Designing a minibinder against a bacterial nucleotidyltransferase family protein

Target sequence: MRYCNALVEGFRVENQTVLSKAFIKQTLLDNRQTLRKYGVKRIGLFGSYVRGTATVASDIDFLVELERLTFRDYMGLALFLEDLFQKDVDLVTPTSIKPGFKPYIEKEIEYVTEL

Starting binder sequence: DDELKRILSKIIEFLLERMREIREENGDEDEESEIFLRKFEKKFEKFKKAGNIDKMIEFVELAIDYLQ

Backbone model:
């Protein structure tokens, strides 16, 4: 039985626990219709949650490709994800990535498949 | 690059004030709109304190979209 793993990974125990990357990715997939409502074409996880260095204070870093970069879709998505995970979220778009930083993100990015 | 950060800060402060004025003029005082603007400003202040120029530029672009 795997509920020991769920308890260790902070799944459903406390709002202040460190979320696993597997939980984050599955939760995004479970909410794919809402993501599409905000115009999400593709979303990936990177940063401390992928590297395994996240703490309870860490923001969750997402790379999002939006159909249109609008204030409403960006802020609506950010607030939806923050409410969903009870964590601060940092949304990065492809056009806001410095070219020199892009290879570092591409090296570690983990996209949610089946969106 | 402290000078670029200062310029970006001045730009977004101007844009934030205009965003608030337009919301008030249109009577768009719903709870969602107020929450969006407040959170937007809070995130900008966080990135400004961190010196994150890329995010500051992105937020300027978002503010311009709101005003269009």
């Amino acid at each position: 039985m795997r509920y020991c793993n769920a308890l260790v990974e902070g799944f459903r125990v406390e709002n202040q626990t460190v979320l696993s990357k597997a939980f984050i990715k599955q939760t995004l997939l479970d909410n794919r219709q809402t993501l599409r409502k905000y115009g999400v074409k593709r979303i990936g996880l990177f940063g401390s949650y992928v590297r395994g260095t996240a703490t309870v204070a860490s923001d969750i870093d997402f790379l999002v490709e939006l159909e249109r970069l609008t204030f409403r879709d960006y802020m609506g998505l950010a607030l939806f994800l923050e409410d969903l995970f009870q964590k601060d979220v940092d949304l990065v778009t492809p056009t806001s990535i410095k070219p020199g930083f892009k290879p570092y993100i591409e090296k570690e990015i983990e996209y949610v498949t089946e969106l | 690059d402290d000078e670029l950060k200062r310029i970006l800060s001045k730009i977004i402060e101007f844009l934030l004030e205009r965003m608030r004025e337009i919301r008030e003029e249109n009577g768009d005082e719903d709870e969602e709109s107020e929450i969006f603007l407040r959170k937007f400003e809070k995130k900008f202040e966080k990135f400004k304190k961190a010196g994150n120029i890329d995010k500051m530029i992105e937020f300027v672009e978002l503010a311009i979209d709101y005003l269009q």

All structures and changes in binding described here are computed predictions, not measurements.

The first variant carries K55N, and predicted binding goes down sharply. In the starting design, K55 on binder helix 3 hydrogen bonds to the target's Y74 and L91 backbone and forms a salt bridge with its D90. Asparagine may be too short to reach these partners, though the variant yields no reliable complex to inspect.

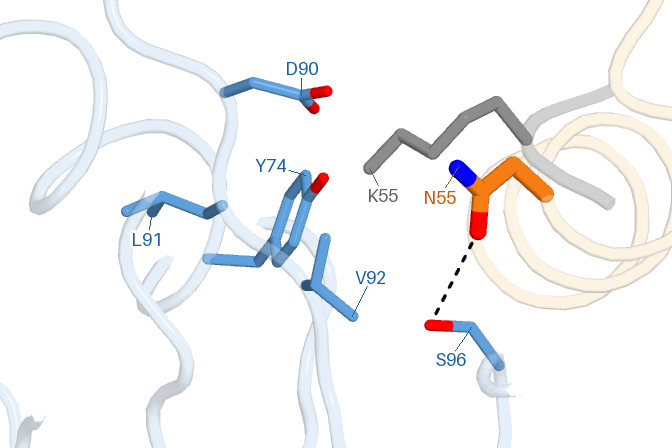
K55N near target Y74, D90 and L91, with the old side chain gray, the new one orange and target residues blue. Dashes in these pictures mark polar contacts in a single prediction; some don't hold up in repeat predictions, and the text doesn't count them.

Here is what L62I does: it lowers predicted affinity. Both side chains, on binder helix 3, lie against target L69, F71 and Y74, so the contacts do not explain the drop. Isoleucine branches closer to the backbone, which may suit the helix or this hydrophobic patch less well.

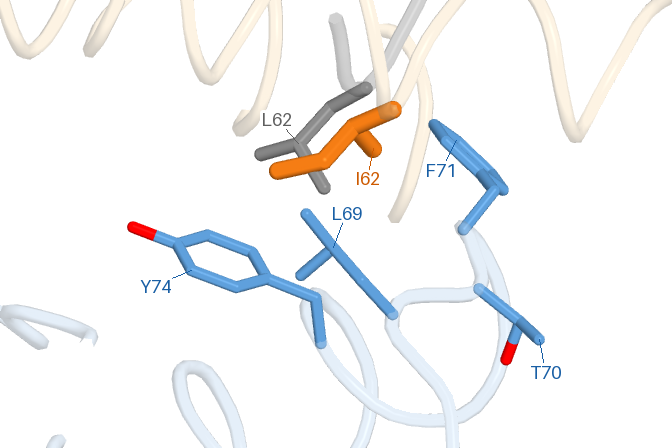
L62I with target L69, T70, F71 and Y74.

The L62Y variant is predicted to be a much worse binder than the current lead. Tyrosine keeps leucine's partners and adds target T70, but binder K55 loses its hydrogen bond to target Y74, and binder F36 and D54 lose touch with target R72 and K98. The ring may be bulky enough to shift the whole interface.

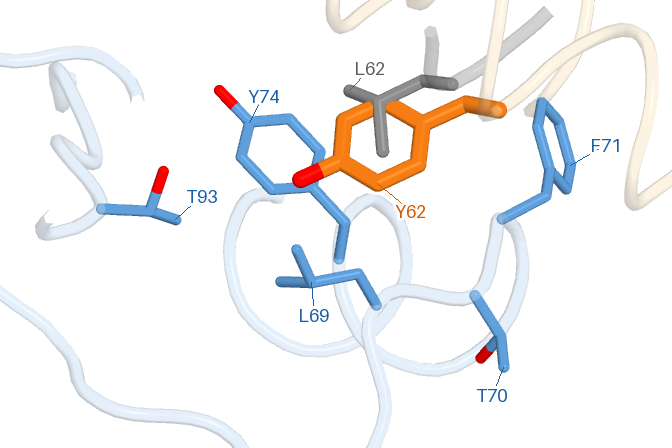
L62Y with target L69, T70, F71, Y74 and T93.

For M19V, the prediction is reduced binding. Methionine reaches from binder helix 1 to target F71, whereas valine makes no lasting contact. The long, flexible side chain probably helps enclose that aromatic ring.

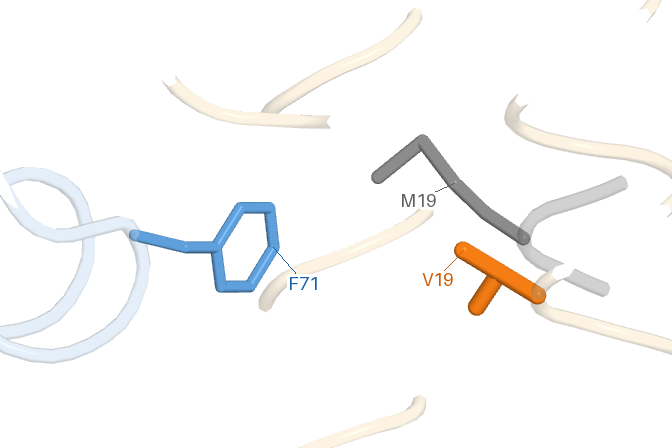
M19V with target F71.

Versus the current lead, K39I with F40L is predicted to bind far worse. On binder helix 2, K39 rests on target L79, and F40 on target F71 and M75. No dependable bound arrangement emerges for the variant. Losing the phenyl ring could leave a hydrophobic gap, but the two mutations cannot be judged separately.

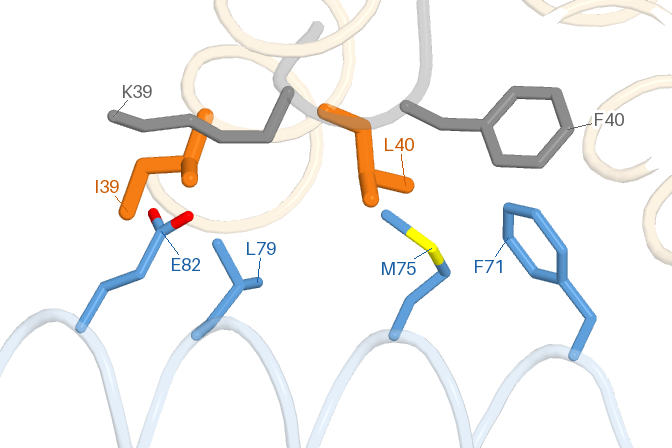
K39I and F40L with target F71, M75, L79 and E82.

F40W leaves the binder's predicted hold much looser. Again the complex cannot be placed with confidence, but this time position 40 alone is responsible. Tryptophan is also aromatic, so the space beside target F71 and M75 seems to require phenylalanine's particular size and shape.

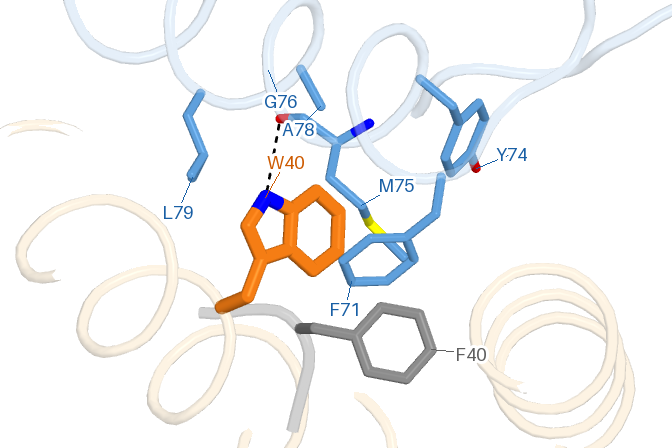
F40W with target F71, Y74, M75 and L79.

With F36L and F59L together, predicted binding stays about where it is. Leucine at binder position 36 keeps target F71, M75 and L79 but gives up R72 and G76, while leucine at 59 no longer holds target Y74. Binder K39 shifts from target L79 to M75 and E82. The hydrophobic packing that remains apparently suffices.

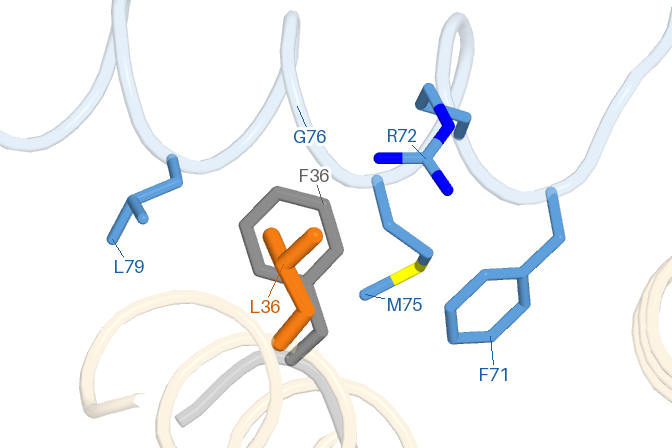
F36L with target F71, R72, M75, G76 and L79.

Pairing L37F with K55L lowers predicted affinity greatly. Binder L37 normally touches target F71, and the variant gives no trustworthy view of the new contacts. Leucine cannot make the polar bonds from K55 to target Y74, D90 and L91, which fits the K55N result, although the larger ring at 37 may also contribute.

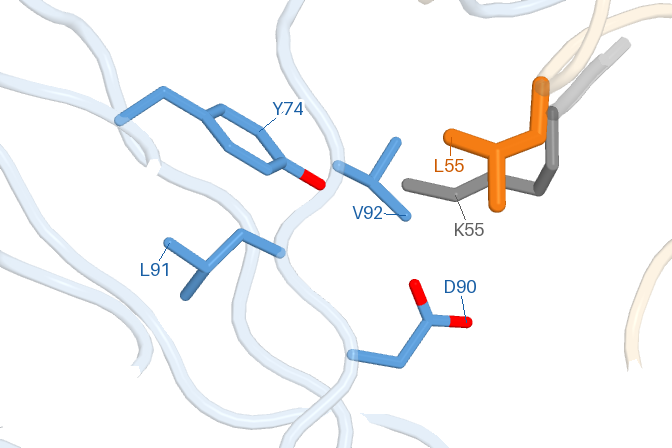
K55L, laid onto the earlier design's pose, with target Y74, D90, L91 and V92.

The variant with L37D and F40K is a far worse binder than the current lead in the prediction. It has no convincing docked structure. Both mutations put charges where hydrocarbon side chains met target F71 and, for position 40, M75. Burying charge is costly, and F40 has already proved sensitive.

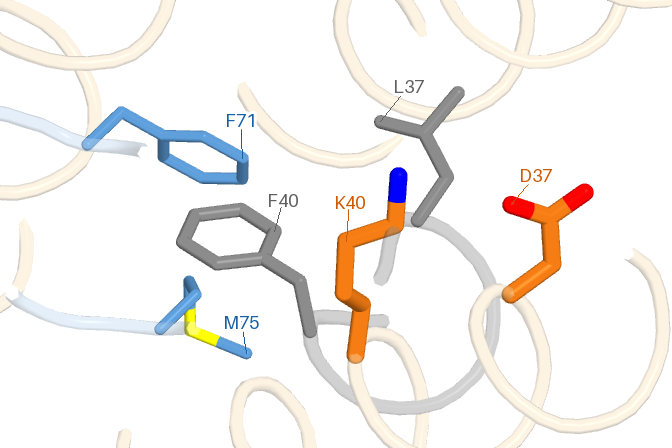
L37D and F40K with target F71 and M75.

For D65Q with Y66Q, the predicted call is reduced binding. On binder helix 3, Q65 still touches target T70, but its backbone hydrogen bond moves from target F71 to L69. Q66 still meets target F71, though without an aromatic ring. Binder L62 loses target F71 and binder E32 its salt bridge to target R72, suggesting a poorer fit in this region.

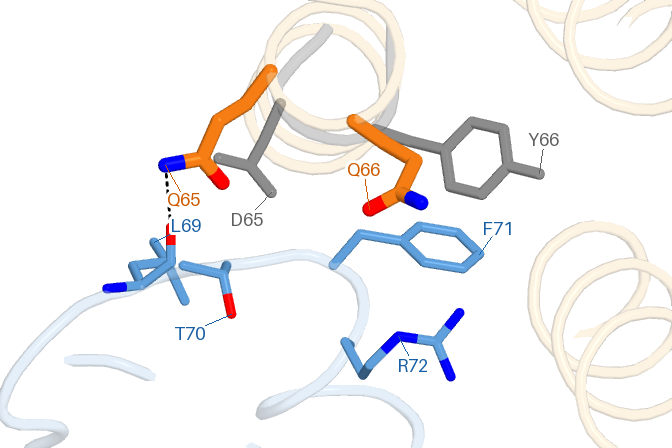
D65Q and Y66Q with target L69, T70, F71 and R72.

Compared with the current lead, L37K plus E58A is expected to bind worse. Binder K37 only grazes target F71. On binder helix 3, alanine cannot make the hydrogen bonds from E58 to target T93 and S96, and nearby K55 also loses its bonds to target Y74 and L91. Either mutation could be responsible.

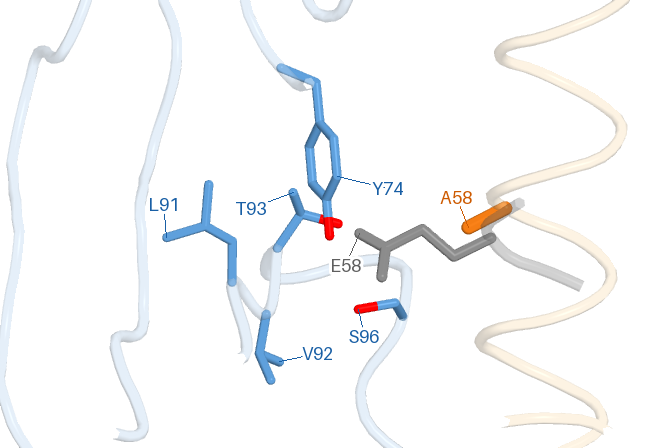
E58A with target Y74, L91, T93 and S96.

M19Y with E58M leaves the modelled grip looser. Binder Y19 makes no stable contact with target F71. Binder M58 lies against target L69, Y74, T93 and S96, but lacks glutamate's hydrogen bonds. The wider packing evidently does not offset the combined changes, though neither mutation is isolated.

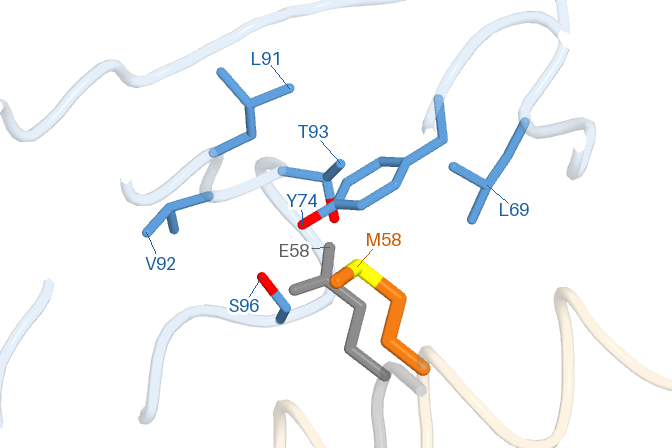
E58M with target L69, Y74, T93 and S96.

With L37K alone, predicted binding stays essentially put. Lysine nearly gives up leucine's contact with target F71, so that contact seems dispensable. This points to E58A as the likely cause of the earlier pair's decline.

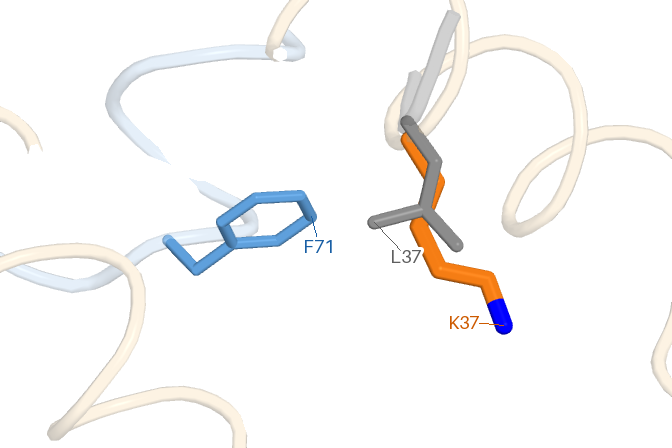
L37K with target F71.

Here is the effect of I35R: it raises predicted affinity. Isoleucine on binder helix 2 hardly reaches target L79, whereas arginine lies along it and forms a salt bridge with target D83. A long hydrocarbon stem with a charged tip plausibly suits this boundary between hydrophobic and acidic surface. Binder K39 also gains target M75 and D88. This variant becomes the current lead.

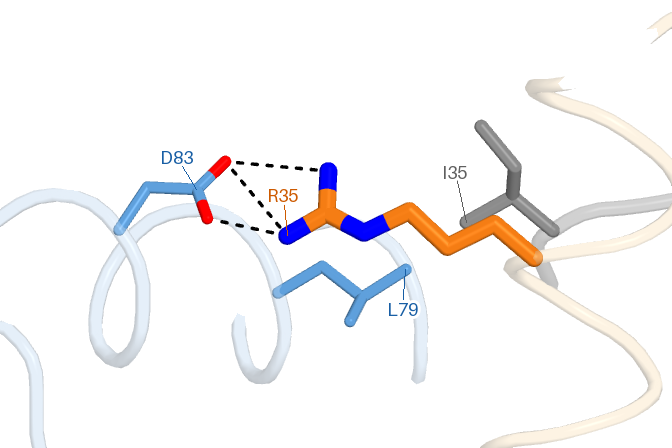
I35R with target L79 and D83.

The K39G variant is predicted to be a better binder than the current lead. Binder K39 had packed against target M75 and L79 and paired with target E82 and D88, while glycine only brushes M75. However, binder K42 now pairs with target D88, and binder K43 settles against target M75. Removing the side chain may give these neighbours room. K39G is carried forward with I35R.

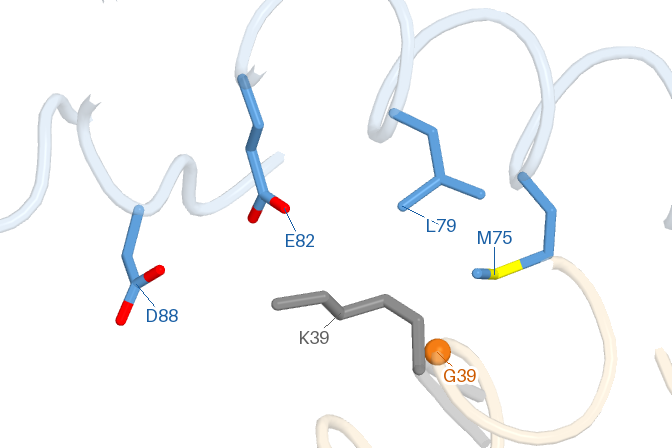
K39G with target M75, L79, E82 and D88.

For D54P with K55Q, the prediction is enhanced binding. On binder helix 3, proline keeps aspartate's contact with target S96 and adds K98, and its rigid ring may steady the start of the helix. In the current lead, K55 already lacks its salt bridge to target D90. Glutamine gives up target Y74 and S96 but keeps the hydrogen bond to the L91 backbone, which asparagine may be too short, and leucine is unable, to make. Neither mutation can take sole credit, and both join the current lead.

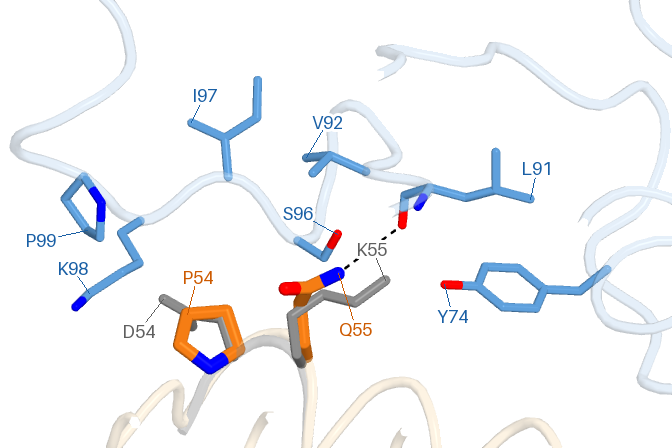
D54P and K55Q with target Y74, L91, S96 and K98.

Versus the current lead, I7R with F36L is predicted to bind about equally well. Position 7 on binder helix 1 has no sustained target contact either way. Binder L36 loses target G76 but keeps F71, M75 and L79, again suggesting that a smaller hydrophobic residue serves here. The pair is not kept.

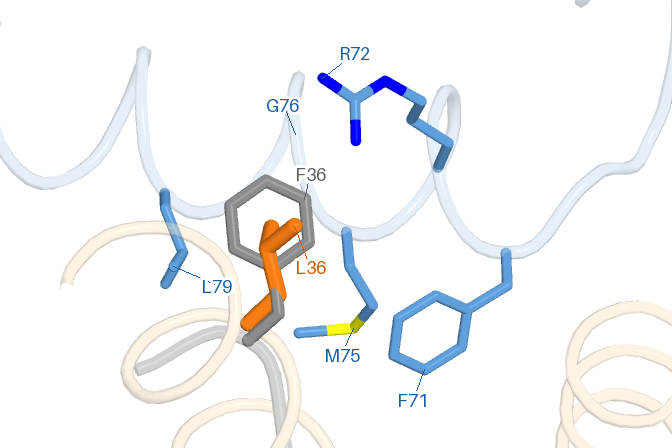
F36L with target F71, M75, G76 and L79.

L62M leaves the predicted hold about as it was. Methionine covers target L69, T70, F71 and Y74, just as leucine does in the current lead. Binder F36 gains target R72, while binder D65 loses target T70 and F71. A flexible chain seems to adapt where isoleucine and tyrosine do not. Leucine stays.

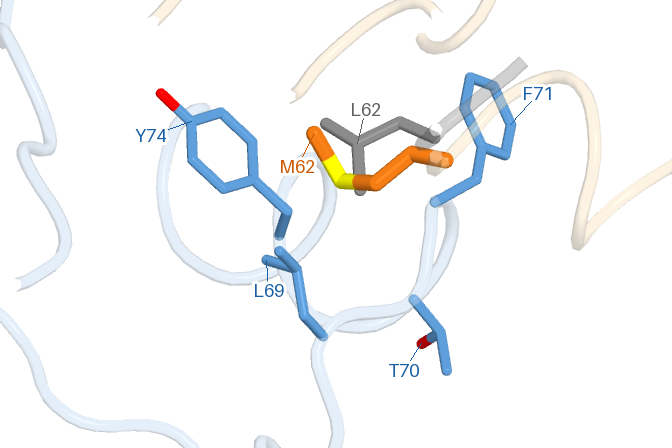
L62M with target L69, T70, F71 and Y74.

The best design overall combines I35R, K39G, D54P and K55Q. It is predicted to bind far better than the starting design, with a confidently modelled interface.

Final binder sequence: DDELKRILSKIIEFLLERMREIREENGDEDEESERFLRGFEKKFEKFKKAGNIPQMIEFVELAIDYLQ

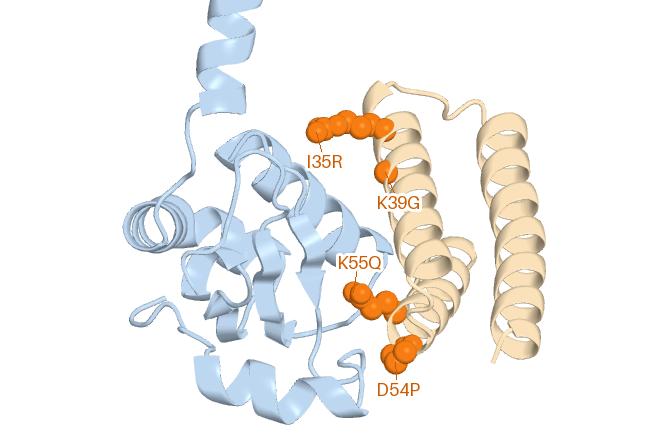
The final complex, with the target pale blue, the binder pale orange and side chains that differ from the start as orange spheres.

The predictions favor a closely fitted hydrophobic centre over target F71, Y74 and M75. On the binder, that means phenylalanine at 40, methionine at 19, and leucine or methionine at 62. They also favor retaining D65 and Y66, tested only together, near target T70 and F71. Position 37 tolerates lysine, and 36 and 59 accept leucine in the combinations tried.

Around that centre, the predictions favor binder R35 reaching target D83, and glycine at 39, with binder K42, K43 and K46 pairing with target D88, E82 and D59. They favor binder E58 hydrogen bonding to target T93, and a long polar residue at 55 reaching the target's L91 backbone, best as glutamine alongside P54. They argue against bulkier rings at 40 or 62, isoleucine at 62, valine at 19, asparagine at 55, and probably nonpolar replacements at 55 or 58.